# Editing a minibinder against a restriction endonuclease

The target is a restriction endonuclease, or possibly one domain of it.

Target sequence: MADIKQIYIDRLKEIINKSYQILIHKLGNGSLNAQNEASFQLEFAYILKTIGNLYEFNLDDKFHLELESYIKLTEKSPKSRSNQARVDLVAIYKNKDVSVRCAIELKFFKKENHREPNNRYDVFQDLKNLELYKKHEVDFCYFILGTNHAHYYNQEEYSIGTGDFDFRHSKTYQKGKLLKYNTKKPHGGPISLENDYTFYWDSINNLHFLKVEV

Starting binder sequence: QTRRERRARAMARYMNFMERQYPGFSRRARRNGRNGGFSSEDKDEMQRGELFVSRFLDEEEEDERDRRRRRDREDEEDLDEEELERLRRRRRRR

Predicted starting complex, target first:
């Protein structure tokens, strides 16, 4: 007897990965547009619910999706001073035997918003938050990012002041490494993560996408 | 366009998602409201919609302010002195 929960974890991962591939191709080829992060979230939610419904094989299999859902924590989150954290999406696959939950955080960075170095910091903060959520009500997490700004994907050099916050294509993060600003007034405090990460991007025309499993 | 009109459009987008992906949601919500209240599950879904709408509106306003700034730079140290001072004031919060 195989671990039944792992079968459904793998199914939920398949749903999310197929939905991500559909989303990035529609955006990159122009059949969908995202104006901002909330639009990016809603378009992904449409695709994700549609694909997830197709994976309801038995009568009691249910795919459910929540936008702006709260996760209960035993301690205050870094993102909030309460014992609740709001997550962009929670995907749930359940039946009478199991309930599998995935928290998904989304970012959509636009070049014209002029926030690049602090946006890079915020990505590592999101990864740290997802590592915390995984210890509570969710089985695994995804971080998903889209951008029209190639600097996040392939900038040749970052400045010494902000270069620690680096998730360029094929770069790695080794667990425990301390990432910090080397500037006079940093946007936030030092960050270290509990896992190794390698950042593989998907580029489609002028848009660049990243998906990280936590 | 007024903030009220933008809010109504954003809520309409959320409600359209709910109708397409959860058939019967609008009918169930109207029926429960007529009978003196929403179920706990329906109340939670309406609250999530209000959070989405608020996020959408706040993001539109922030994007508009950010687009009025000078050209993009790789990090804060590449911005001119005037832009750096504006960023520092925004980050401090009152």

All structures and binding changes described here are computed predictions, with no measurement to confirm them.

## Trial 1

Q: What follows from changing the starting binder's arginine 55 to lysine in helix 3, along with aspartate 78 to glutamate in a loop?

A: The pair ranks higher and becomes the template, the design on which further edits are made. Lys55 keeps arginine's salt bridges to target Glu37, Glu68 and Asp88 and its hydrogen bond to Gln41. Glu78 grazes target Pro117, whereas Asp78 had no steady contact. The pose also shifts, and neither edit can be credited alone.

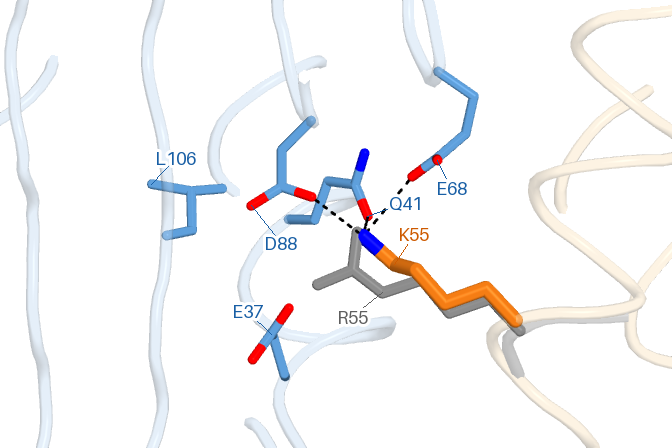
Arginine 55 to lysine near target Glu37, Gln41, Glu68 and Asp88, with the old side chain gray, the new one orange and target residues blue. Here and below, any dashes link polar atoms that lie close in one sampled model; a bond that most other predictions lack is treated as absent in the text.

## Trial 2

Q: How does phenylalanine 56 to tyrosine, in binder helix 3, fare?

A: It ranks about the same, so the template stays. Either ring rests against target Ala38, and the added hydroxyl finds no partner on the target. Elsewhere, binder Arg67 loses touch with target Glu112.

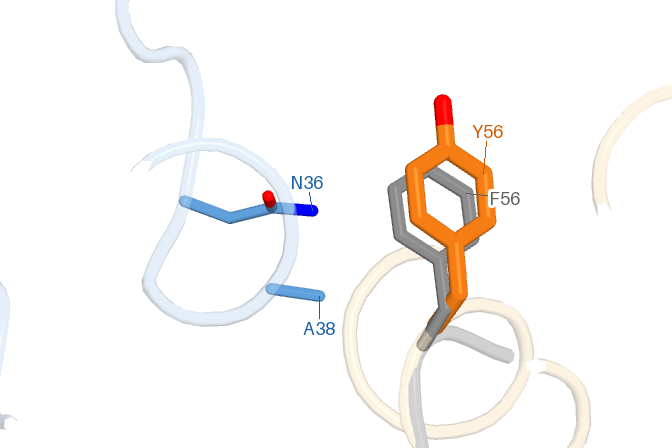
Phenylalanine 56 to tyrosine beside target Asn36 and Ala38.

## Trial 3

Q: What is the effect of aspartate 66 to asparagine in helix 3?

A: Little change is expected, and the edit is not kept. Asn66 still meets target Asn113 but loses aspartate's contact with Arg115, while binder Arg70 gains a hydrogen bond to target His114. The negative charge seems dispensable here.

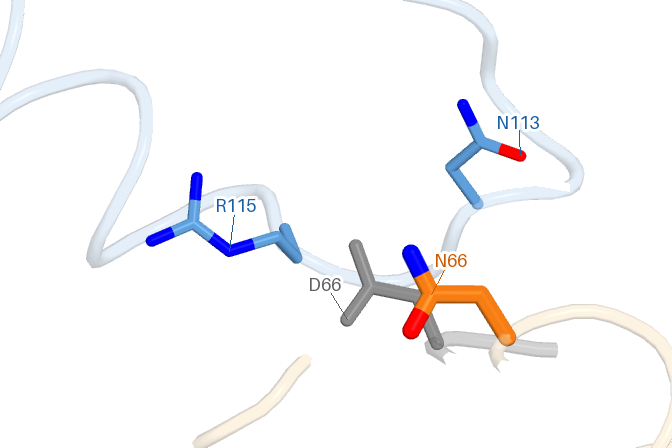
Aspartate 66 to asparagine beside target Asn113 and Arg115.

## Trial 4

Q: How do lysine 55 to glutamate and glutamate 60 to aspartate, both in helix 3, compare with the template?

A: Together they rank far lower and are dropped. No reliable pose emerges. Glu60 only brushed target Asn36, whereas Lys55 paired with target Glu37, Glu68 and Asp88. Repulsion between Glu55 and those acids is a likely cause, though the trial does not separate the edits.

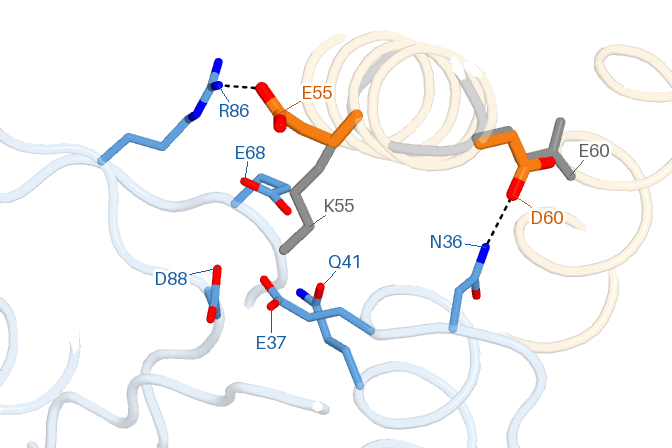
Lysine 55 to glutamate and glutamate 60 to aspartate, with target Asn36, Glu37, Glu68 and Asp88.

## Trial 5

Q: What happens with lysine 55 to serine?

A: This edit is expected to hurt greatly and is discarded. Short, neutral Ser55 only skims target Glu68 and Arg86, giving up the salt bridges and the bond to Gln41. Binder Gln21 and Tyr22 also lose hydrogen bonds to target Thr50 and the Leu65 backbone. Simply removing the positive charge appears costly.

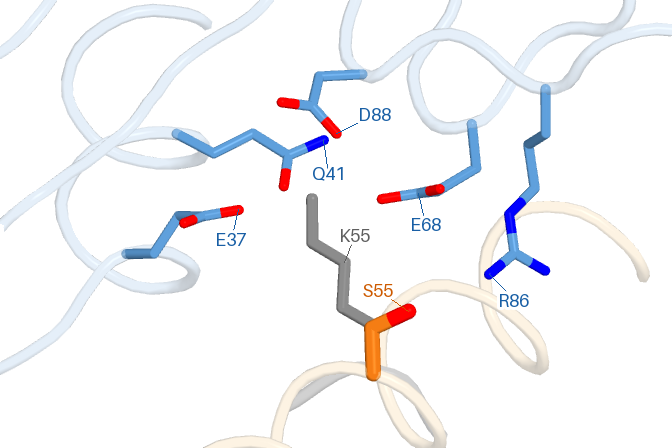
Lysine 55 to serine among target Glu37, Gln41, Glu68, Arg86 and Asp88.

## Trial 6

Q: Where does lysine 55 to tyrosine rank?

A: It ranks far lower, leaving the template in place. The complex cannot be modelled with confidence. Tyrosine offers length and a hydroxyl, but presumably neither replaces a positive charge among the target's carboxylates.

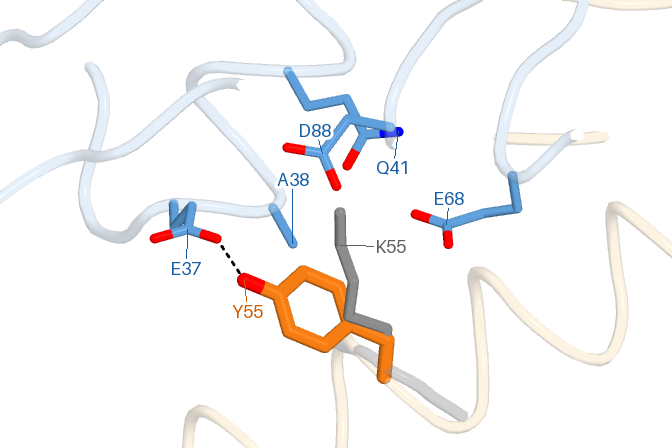
Lysine 55 to tyrosine near target Glu37, Gln41, Glu68 and Asp88.

## Trial 7

Q: What if glutamine 21 to valine, in helix 1, accompanies lysine 55 to tyrosine?

A: The combination ranks far lower and is set aside. Tyr55 makes no lasting target contact. Val21 lies against target Tyr46 and Lys49 but cannot form glutamine's hydrogen bond to Thr50, and binder Asn16 and Phe17 lose their bonds to target Tyr46. Since Tyr55 alone brings a large drop, valine's own effect is unclear.

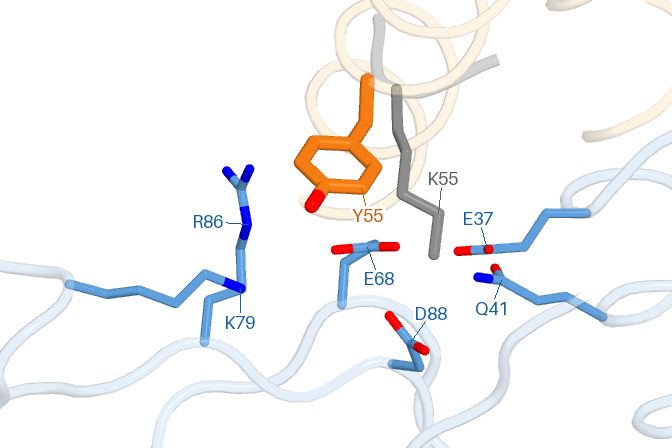
Lysine 55 to tyrosine with target Glu37, Glu68, Arg86 and Asp88.

## Trial 8

Q: How does the binder respond to tyrosine 14 to asparagine in helix 1?

A: The edit is expected to hurt badly, so it is not adopted. No dependable pose is found. Tyr14 makes only glancing contact with target Leu67, which does not explain so large an effect. Its ring may support the binder's own fold.

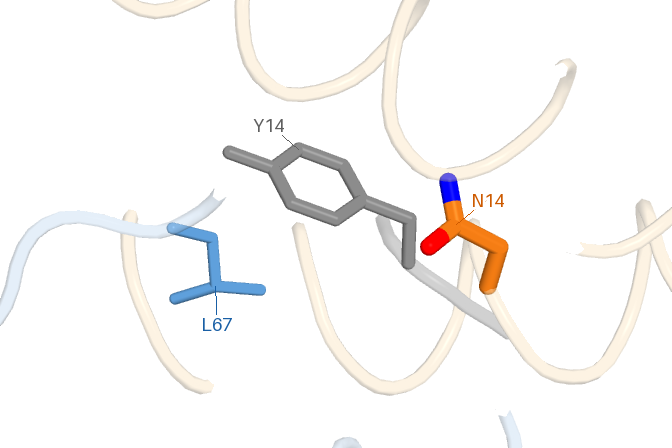
Tyrosine 14 to asparagine near target Leu67.

## Trial 9

Q: What does glutamate 62 to lysine do in helix 3?

A: The ranking holds about level, as the template stays unchanged. Glu62 hardly reaches target Arg115, while Lys62 lies against it despite their like charges. Binder Asp80 gains contact with target Glu116, and binder Gln21 and Tyr22 lose hydrogen bonds. This position seems to accept either charge.

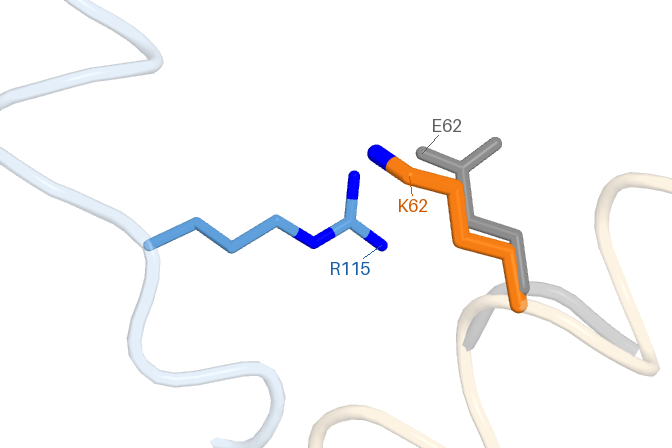
Glutamate 62 to lysine beside target Arg115.

## Trial 10

Q: What is predicted for arginine 48 to lysine in helix 3?

A: It ranks lower and is not carried forward. Lys48 preserves the salt bridge to target Glu66 but loses arginine's packing along Glu66, Leu67, Glu68 and Ser69. Binder Leu51 also parts from target Tyr70, and binder Gln21 and Tyr22 lose hydrogen bonds. Arginine's reach and broad, flat tip probably matter here as well as its charge.

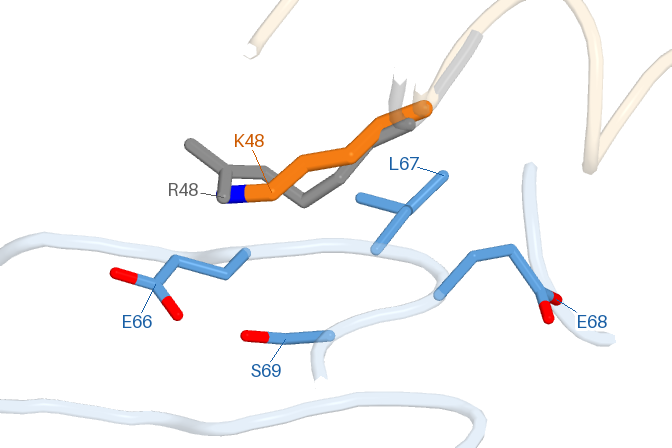
Arginine 48 to lysine along target Glu66, Leu67, Glu68 and Ser69.

## Trial 11

Q: How does lysine 55 to leucine compare?

A: Leucine ranks far lower, and the template keeps lysine. The binder has no trustworthy placement on the target. A hydrophobic side chain can make neither the salt bridges nor the hydrogen bond to target Gln41, again suggesting that this acidic site needs a positive partner.

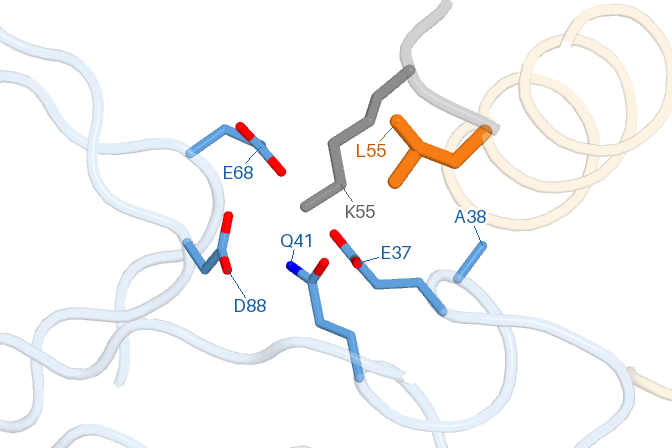
Lysine 55 to leucine near target Glu37, Gln41, Glu68 and Asp88.

## Trial 12

Q: What comes of glutamate 82 to phenylalanine in helix 4?

A: It is expected neither to help nor to hurt, and is left out. Glu82 touches target His151, whereas Phe82 finds no steady partner. The pose shifts, and binder Arg48 and Arg67 lose contact with target Ser69 and Glu112, respectively. The His151 contact apparently contributes little.

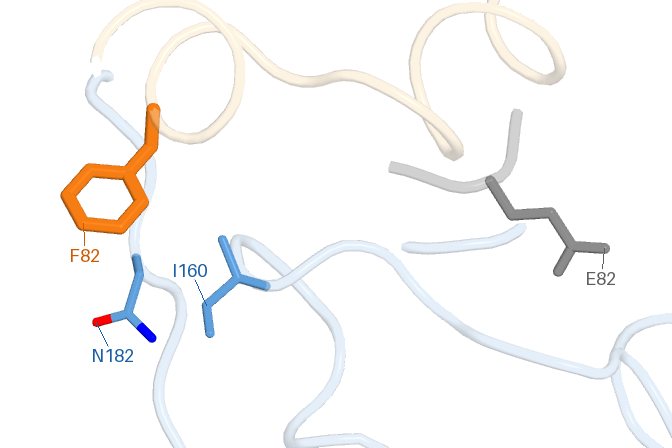
Glutamate 82 to phenylalanine with target Ile160 and Asn182, the old binder laid onto the new pose.

## Trial 13

Q: How does phenylalanine 52 to tryptophan, in helix 3, fare?

A: Tryptophan ranks higher and enters the template. Phe52 nestles against target Ala38, Gln41, Leu42 and Leu67. Trp52 still covers Ala38 and Leu42, and adds hydrogen bonds to Gln41 and the Ala38 backbone. Binder Arg13 also gains a bond to target Ser39, and binder Phe56 reaches target Asn36. A large ring with a hydrogen-bond donor plausibly suits this partly polar, partly hydrophobic site.

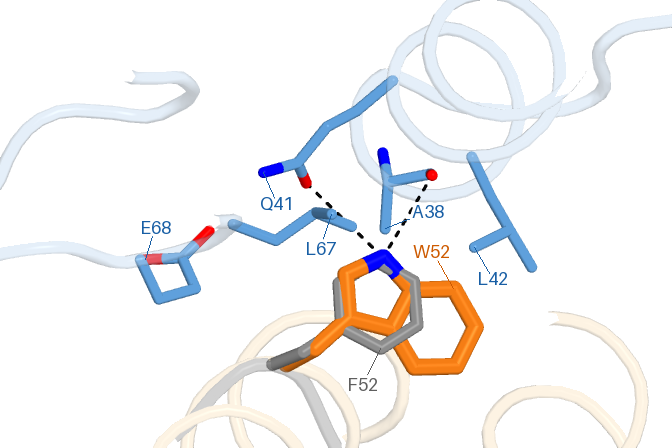
Phenylalanine 52 to tryptophan among target Ala38, Gln41, Leu42 and Leu67.

## Trial 14

Q: What is the effect of arginine 20 to phenylalanine in helix 1?

A: The edit is expected to help and joins the template. Arg20 leans only on target Tyr46, while Phe20 spreads across Tyr46, Lys49 and Thr50. Binder Tyr14 settles onto target Leu67, and binder Phe17 onto target Lys49 and Leu65. This broader packing, perhaps aided by removing a positive charge near Lys49, seems to outweigh the hydrogen bonds lost by binder Arg13 and Gln21.

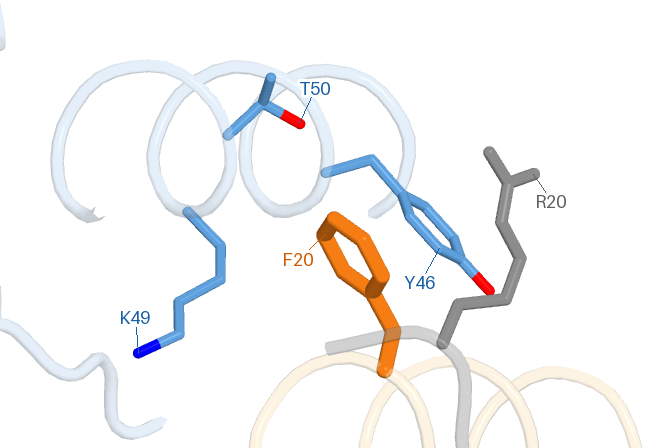
Arginine 20 to phenylalanine against target Tyr46, Lys49 and Thr50.

## Trial 15

Q: Where does leucine 51 to arginine, in helix 3, rank?

A: It ranks about even with the template, which keeps leucine. Both side chains lie against target Glu68, Tyr70 and Arg86. Arg51 adds backbone-mediated hydrogen bonds with Glu68 and Arg86, but brings a like charge close to Arg86. These effects may cancel.

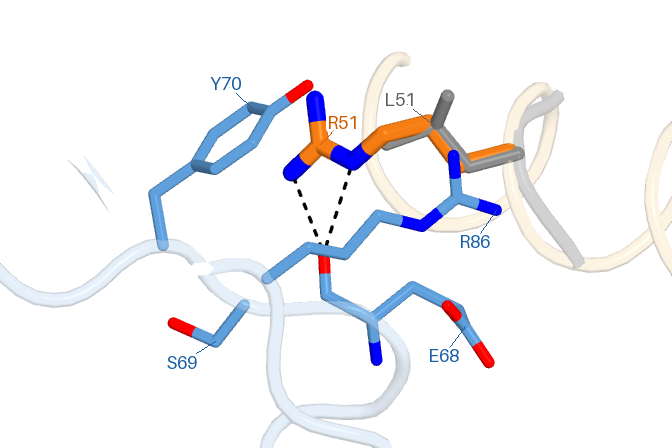
Leucine 51 to arginine near target Glu68, Tyr70 and Arg86.

## Trial 16

Q: What if leucine 51 to arginine comes with glutamate 83 to aspartate in helix 4?

A: The ranking is essentially unchanged, and neither edit is retained. Arg51 repeats its contacts from the previous trial. Neither acid at binder position 83 engages the target steadily, which fits the lack of any added effect.

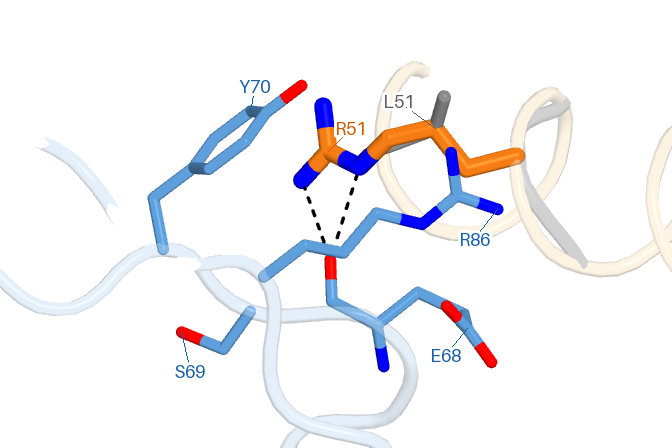
Leucine 51 to arginine with target Glu68, Ser69, Tyr70 and Arg86.

## Trial 17

Q: How does phenylalanine 56 to tyrosine fare now that the template carries Trp52 and Phe20?

A: No real change is expected, so phenylalanine stays. Both rings contact target Asn36 and Ala38, and the hydroxyl again adds no bond to the target. Elsewhere, binder Asp66 loses its hydrogen bond to target Asn113.

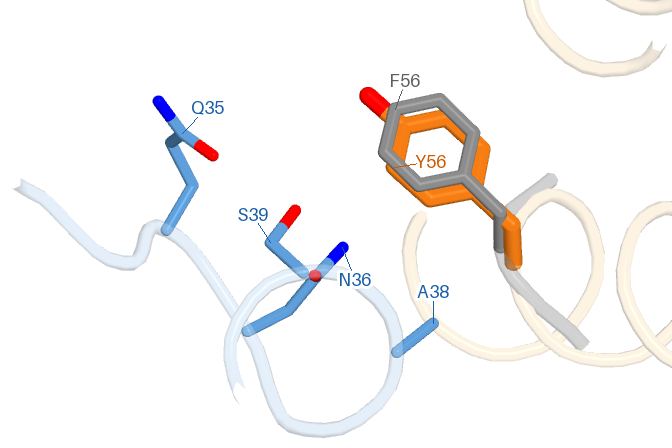
Phenylalanine 56 to tyrosine near target Gln35, Asn36, Ala38 and Ser39.

## Trial 18

Q: What does glutamate 59 to asparagine do in helix 3?

A: It ranks alongside the template and is not taken up. Asn59 preserves the contact with target Asn36 and the hydrogen bonds to the Glu37 and Ala38 backbone. It removes a like charge near Glu37 but also stops packing against that residue, possibly an even trade.

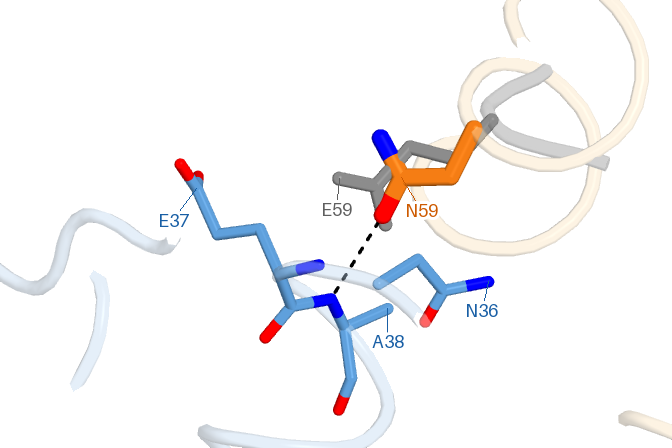
Glutamate 59 to asparagine beside target Asn36, Glu37 and Ala38.

## The final design

The best design is the template from trial 14, which ranks far higher than the start and has a confidently predicted interface. It carries arginine 20 to phenylalanine, phenylalanine 52 to tryptophan, arginine 55 to lysine and aspartate 78 to glutamate.

Final binder sequence: QTRRERRARAMARYMNFMEFQYPGFSRRARRNGRNGGFSSEDKDEMQRGELWVSKFLDEEEEDERDRRRRRDREDEEELDEEELERLRRRRRRR

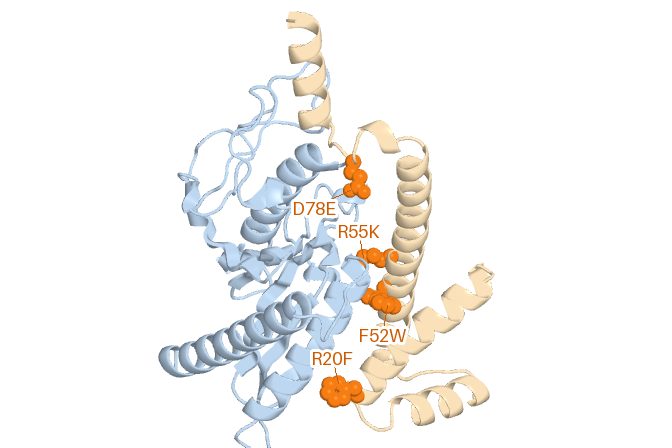
The whole final complex, with the target pale blue, the binder pale orange and side chains that differ from the start as orange spheres.

## What this target wants

The predictions favor a binder that engages the target mainly through helices 1 and 3. In helix 3, they favor a positive charge at position 55, facing target Glu37, Glu68 and Asp88. Arginine is preferred to lysine at 48, along the target strand bearing Glu66. Tryptophan suits 52, where it combines packing with hydrogen bonds to target Ala38 and Gln41.

In helix 1, they favor aromatic side chains: Phe20 over target Tyr46, Lys49 and Thr50, and Tyr14 beside target Leu67. Binder Phe17, though never edited, packs extensively around target Leu42, Tyr46 and Leu67.

Binder positions 51, 56, 59, 62, 66, 82 and 83 tolerate the edits tried, without a predicted gain. The changes to avoid most are asparagine at 14 and a neutral or acidic side chain at 55.